Editing a Helical Minibinder Against a Barstar Family Protein

The target, a Barstar family protein from Bacteroidota: MDSQIDIAFQALAGGPITMYHDIRILENDLVWYKENNYKVYDFDTTNWTIGQAHSELKKKMGFPHYYGNNLNAFNDCLGDTFTKEMKGQVIVFRHFDKFSKSEKDFCLGLLDIIADVSRSWLLDGERLIGIIQSDDPYISYDKVGGNKPYWNRQEWLDSNRIKK

The starting binder, 92 residues long: MTHEEAQKILDEIQEDYEEIKREVEEGEAILYILLEKLDQLTDIAQQASELMRVSGEGEYYDVLYRTDELYLKISKLFQEVVEMYVAEKRRQ

Predicted starting complex, target first:
């Protein structure tokens, strides 16, 4: 057994935004993150509007009362969540496919900020991982932060992904 | 992407991995090379998965397994390089 398997670095290696379809695969990996001292910010985006997205981000991530409900404010506030008390941070957007199809530019901007901050933190020894869970197993996204969001390796090895 | 094209790209990635593994010296320059290879691997995985989804056949599973093997090797090397760079930066 390779006791040094670090799924956080496996995720960061392919690009800071990884995609999951099968909720069971995601839940198993989230258990690992929680057991390994990662702060997990877990969002159900099923019924999000842009306003609800900002409201939930602000509330769950502890953004200050002057949070301006725009992506520049998100960028600034995300940068301020940096902490050495945890091994890293994981931001999870569940059921993201519907929201991202209806609010494409906002969602790409959101992911782009997470990816950029993640790459900036990496060389400072901090870990920020973005996770998308999609009910559509075949969705794809354009590059964010210089990398294309990609399917977690467990997803591409899952034989159930070939369907007729 | 044809099966032959995928295998050729994977061959090149394997050769570069072996060379880089022997010559890890500077974190940031080698880091960009590793990220390029990892990006190629995730792209191959996505293309192979899409091709099998469209055809309904499993004709690219050997490509996916090979891609995964290289991904694990290169992601481990990526981790080692990042950790060396972070350690060096903290000593300054």

The binder's second and third helices lay across a largely helical site. On one side, the target offered a nonpolar patch of Phe9, Leu12, Ala13, Leu122 and Leu123, bordered by Asp124. On the other it presented Tyr150, Arg153, Trp156, Leu157 and Ile162. All structures and binding changes here were computed, and none was checked by experiment. Each candidate was built from and compared with the baseline, the best design so far.

The first candidate was D68N. Binder Asp68 formed a salt bridge with target Arg153 and rested against Leu157. The model indicated that the edit left the interface intact. Asn68 kept both partners, with a hydrogen bond replacing the salt bridge, which suggested that the charge was dispensable.

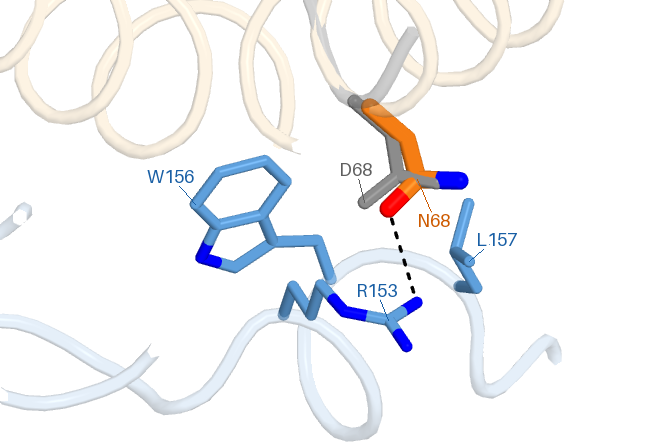
D68N beside target Arg153, Trp156 and Leu157, with the old side chain gray, the new one orange and target residues blue. Each close-up shows one of several predicted models, with close polar atoms joined by dashes; the discussion ignores those that don't recur across predictions.

Q46D shortened a glutamine that only grazed target Ser140, Lys148, Pro149 and Trp151. Its predicted effect was to leave binding as it was. Asp46 met target Tyr150 and hydrogen-bonded to Trp156 and the Trp151 backbone. However, binder Glu83 lost a salt bridge to target Arg127, perhaps offsetting these gains.

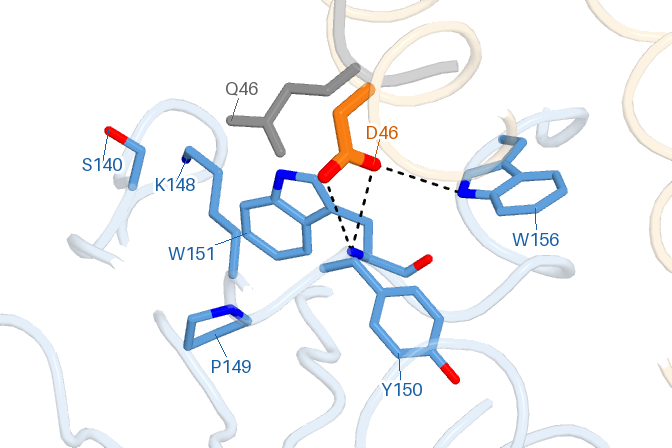
Q46D with target Ser140, Lys148, Pro149, Tyr150, Trp151 and Trp156.

L64I altered a leucine lying against target Trp156. The prediction: no change in binding. Ile64 touched both Trp156 and Leu157, so either branched shape apparently suited this nonpolar surface.

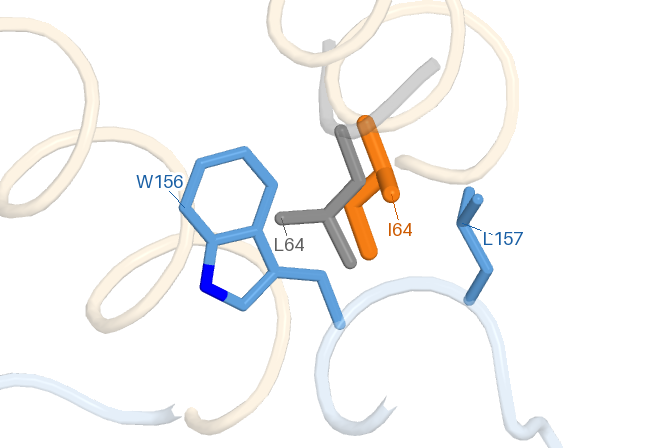
L64I with target Trp156 and Leu157.

In E28L+L72N, binder Glu28 had brushed target Leu123, while Leu72 leaned on target Gln10 and Arg153. The pair left the design a weaker predicted binder and was discarded. Leu28 remained peripheral, and Asn72 hydrogen-bonded to Gln10 but no longer covered either side chain. Lost nonpolar contact was a plausible cause, although the edits were not separated.

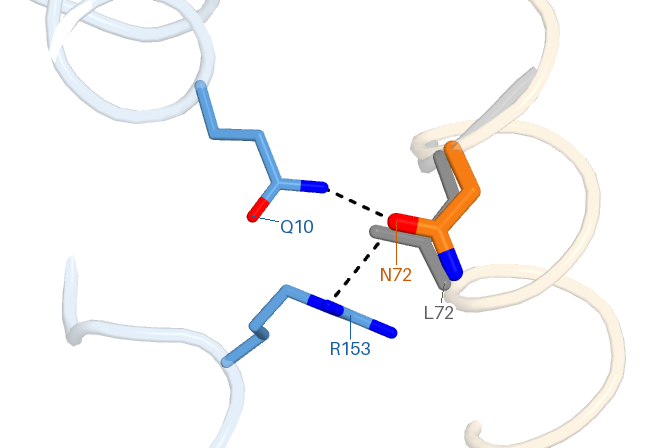
L72N with target Gln10 and Arg153.

Y32D replaced a second-helix tyrosine that had no stable contact with the target. Against the baseline, it was predicted to win on binding, and it became the new baseline. Asp32 made no stable contact either, so the contacts did not explain the gain.

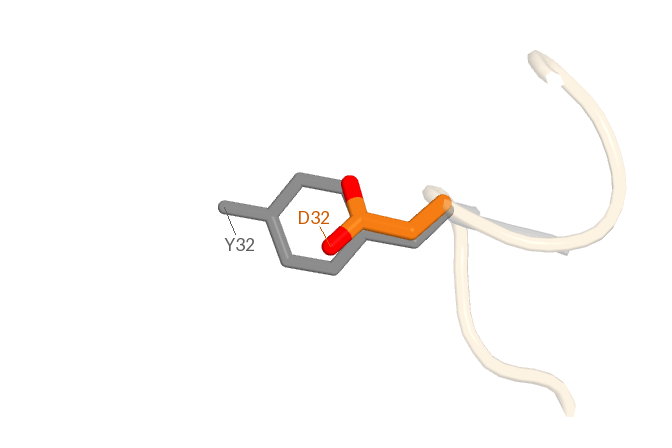
Y32D, with no target residue near enough to be drawn.

R53K changed an arginine resting on target Tyr138. In this variant, modelled recognition of the target was intact. Lys53 kept the contact, probably because its long carbon chain could serve equally well.

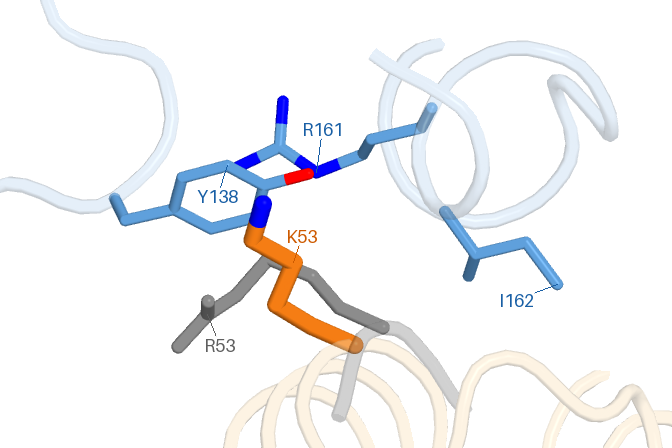
R53K with target Tyr138, Arg161 and Ile162.

L38Y+S49F introduced two aromatic rings. Binder Leu38 had sat against target Ala13, and Ser49 had skimmed target Trp156 and Ile162. According to the model, the pair greatly weakened the interface, so it was dropped. Tyr38 touched Ala13 and Gly14 and hydrogen-bonded to the Gln10 backbone, while Phe49 pressed against Trp156 and Ile162. Meanwhile, binder Thr42 and Leu64 lost Trp156, and Tyr71 lost its own bond to the Gln10 backbone. One or both rings may have displaced contacts worth more than those they added.

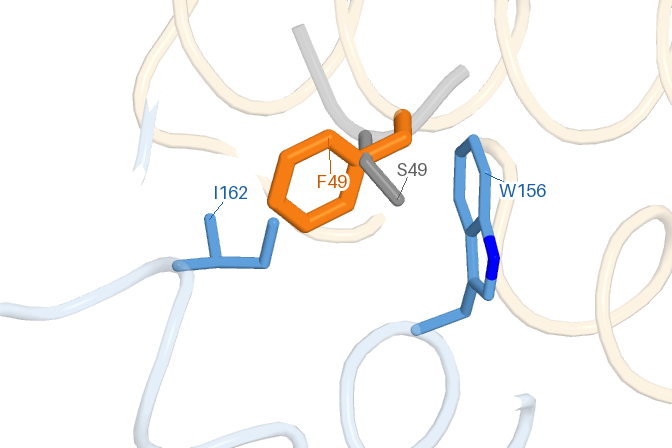
S49F with target Trp156 and Ile162.

K89R edited the lysine paired with target Asp124. Its computed effect on binding was essentially nil. Arg89 preserved the salt bridge and also touched target Leu123, so either positive side chain seemed adequate.

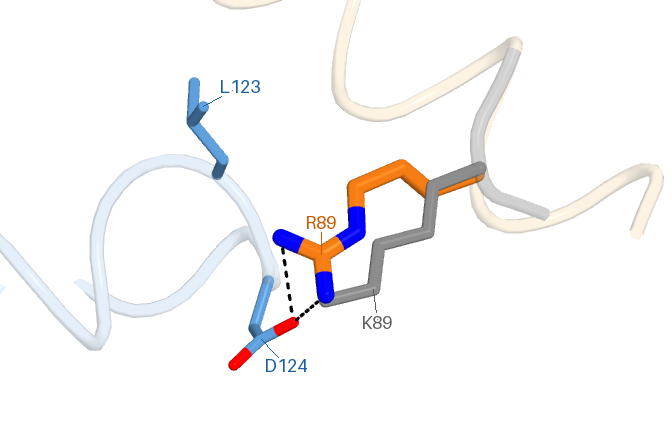
K89R with target Leu123 and Asp124.

M52E+G58L involved two binder residues near target Ile162, which Met52 lay against and Gly58 scarcely reached. The prediction: binding much as before. Both new side chains only grazed Ile162, suggesting that close contact there mattered little.

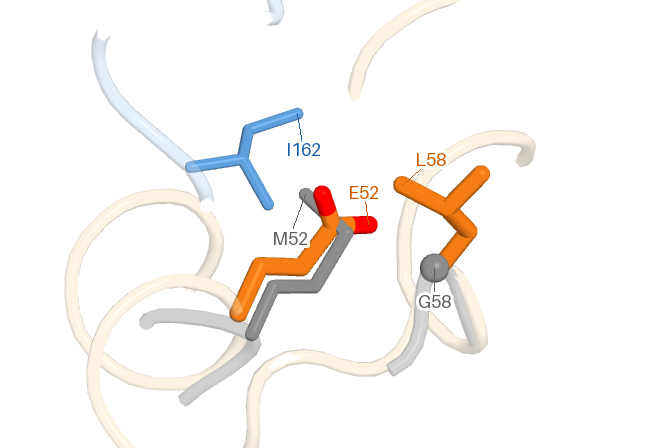
M52E+G58L with target Ile162.

In Y65F+K76Y, binder Tyr65 had rested on target Leu157, and Lys76 had no lasting partner. The edits left an equally good binder in the model. Phe65 retained Leu157, implying that the hydroxyl was unnecessary, while Tyr76 merely brushed target Ile5.

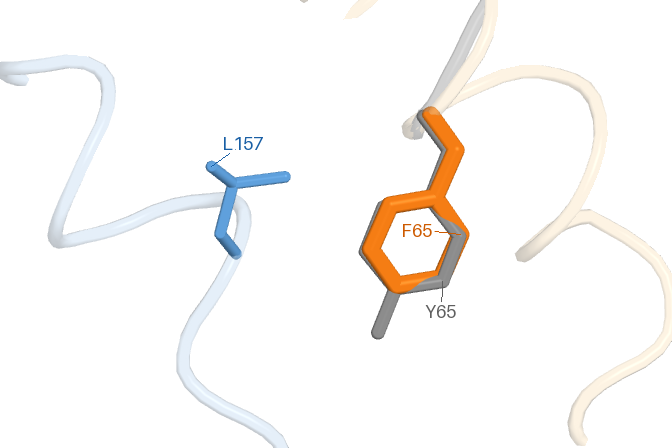
Y65F with target Leu157.

G56A+D68N combined an edit at binder Gly56, marginally in touch with target Lys164, with another try at Asp68, the partner of target Arg153 and Leu157. Against the baseline, the pair was predicted to win by a wide margin, and both edits were carried forward. Asn68 hydrogen-bonded to Arg153 and kept Leu157, while Ala56 only skimmed target Trp156 and Ile162.

The binder as a whole had shifted. Its Leu35 now met target Leu123, and its Asp39 formed a salt bridge with target Arg119. Binder Thr42 left target Tyr150 and Trp156 to hydrogen-bond with the Ala13 backbone, and binder Leu38 lost Ala13. Alanine favors a helix more than glycine does and may have steadied the second helix. D68N alone had been neutral, which pointed toward G56A or the combination, but G56A was never tried alone.

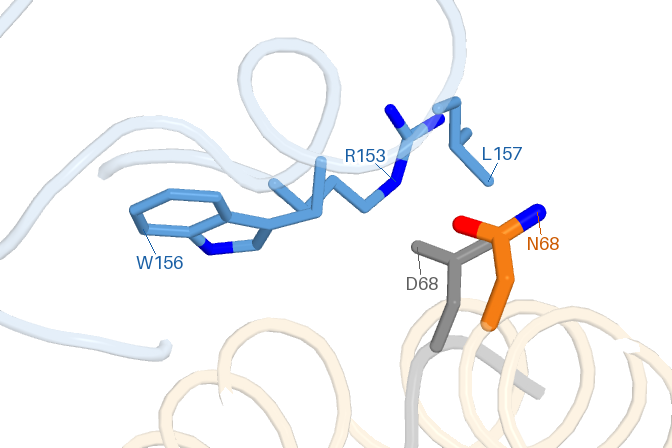
D68N with target Arg153, Trp156 and Leu157.

L35Y enlarged the leucine now touching target Leu123. In this variant, predicted recognition was unchanged. Tyr35 kept Leu123 and hydrogen-bonded to target Arg119, a bond that may have been worth little in competition with water.

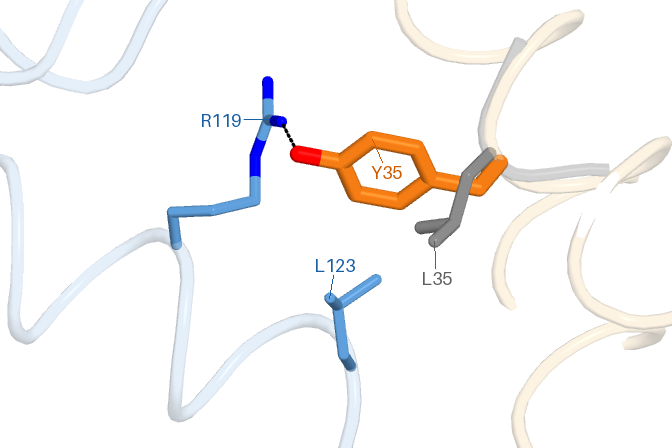
L35Y with target Arg119 and Leu123.

In S49R+F78Y, binder Ser49 had hydrogen-bonded to the backbone of target Trp151, and Phe78 had nestled among target Phe9, Leu12, Ala13 and Leu122. The model rated the interface about as strong as before. Tyr78 kept all four partners, and Arg49 touched target Gly14 and Tyr150, bonding to the Gly14 backbone. Tyr150 traded its hydrogen bond with binder Tyr71 for bonds with binder Glu50 and Arg53. These exchanges apparently balanced.

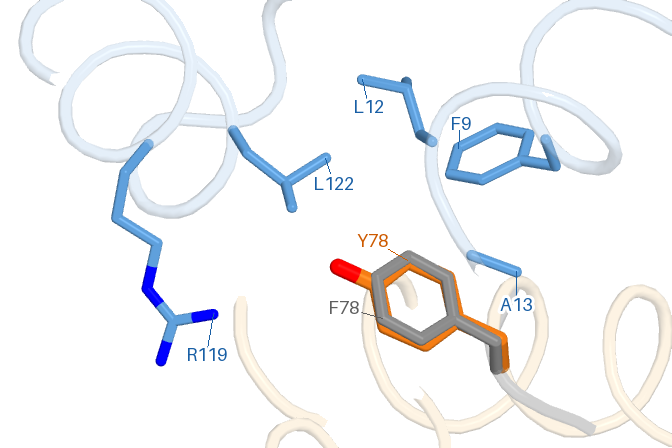
F78Y with target Phe9, Leu12, Ala13, Arg119 and Leu122.

T42Y+S75Q enlarged two small residues. Binder Thr42 had fitted against target Ala13 and Gly14, bonding to the Ala13 backbone, and Ser75 had touched target Gln10. The predicted effect was to reduce binding, and the pair was set aside. Tyr42 extended to target Gly15 and Asn147 but lacked the backbone bond. Gln75 reached Ala13 and bonded to the Gln10 backbone, while binder Tyr71 lost that same bond and Ser49 lost its bond to Trp151. Crowding was a possible cause, though neither edit could be singled out.

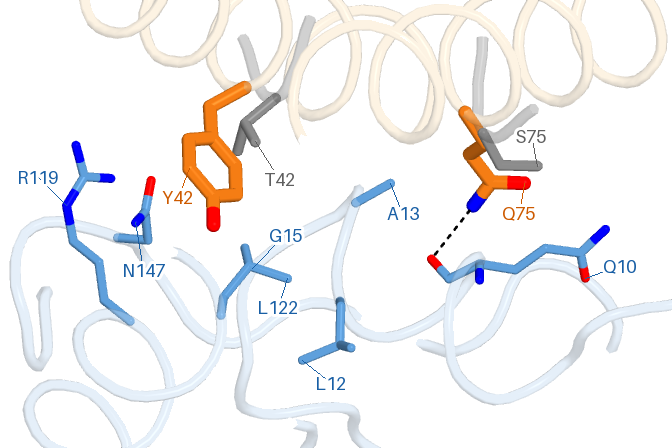
T42Y+S75Q with target Gln10, Leu12, Ala13, Gly15, Arg119, Leu122 and Asn147.

R53K+N68D changed binder Arg53, now against target Trp156, and Asn68, which bonded to target Arg153 and touched Leu157. The prediction: no appreciable change in binding. Lys53 kept Trp156, and Asp68 restored the salt bridge. This strengthened the inference that the earlier gain owed more to Ala56 than to Asn68.

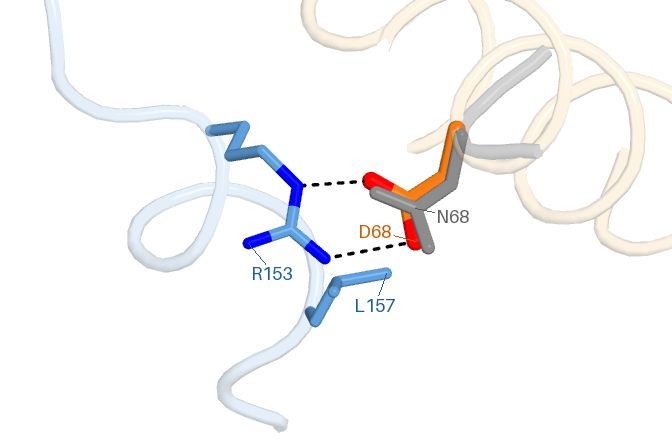
N68D with target Arg153 and Leu157.

L35I+L38A altered binder Leu35, which lay against target Leu123, and Leu38, which only grazed target Arg119 and Leu123. The pair left a binder of similar predicted strength. Ile35 merely brushed Arg119, and Ala38 had no stable contact. Neither leucine seemed essential, although a new bond from binder Lys89 to the Leu123 backbone may have compensated.

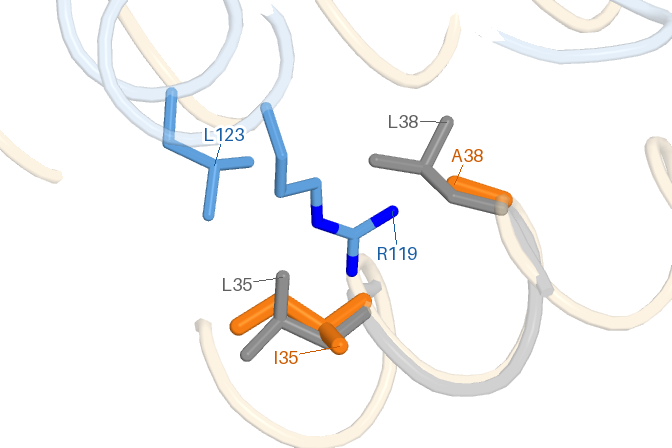
L35I+L38A with target Arg119 and Leu123.

The best design overall carried Y32D+G56A+D68N. It was predicted to bind far better than the starting design, and its interface was modelled with confidence.

Its sequence: MTHEEAQKILDEIQEDYEEIKREVEEGEAILDILLEKLDQLTDIAQQASELMRVSAEGEYYDVLYRTNELYLKISKLFQEVVEMYVAEKRRQ

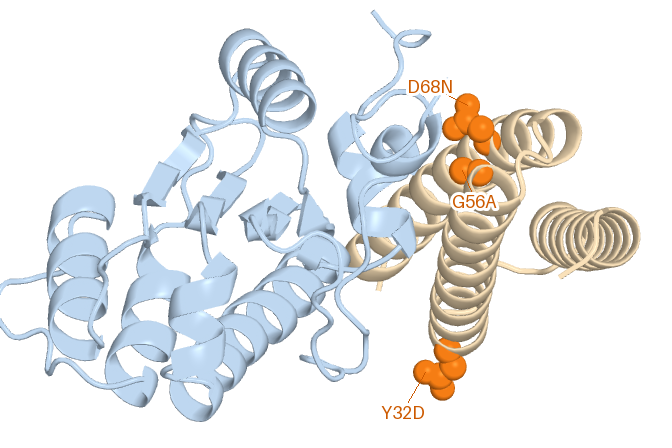
The final complex, with the target pale blue, the binder pale orange and side chains differing from the start as orange spheres.

For this target, the predictions favored an aromatic ring at binder position 78, with Val82 and Tyr85 helping to cover the patch from target Phe9 to Leu123. Nonpolar side chains at binder positions 64 and 65 suited target Leu157. Binder Tyr71 hydrogen-bonded to target Tyr150 and the Gln10 backbone, and the latter bond vanished in two of the candidates predicted to bind worse. Position 68 accepted Asp or Asn opposite target Arg153, position 89 accepted Lys or Arg opposite target Asp124, and binder Asp39 paired with target Arg119. The predictions also favored Asp32 and probably Ala56, despite little direct contact.

They argued against the bulky pairs tried at binder positions 38 and 49 and at 42 and 75, and more tentatively against a polar replacement for Leu72. Size alone was not the whole explanation, since Arg49 was tolerated after the binder shifted. Extra contacts seldom improved predicted binding, and preserving the existing fit appeared to matter more.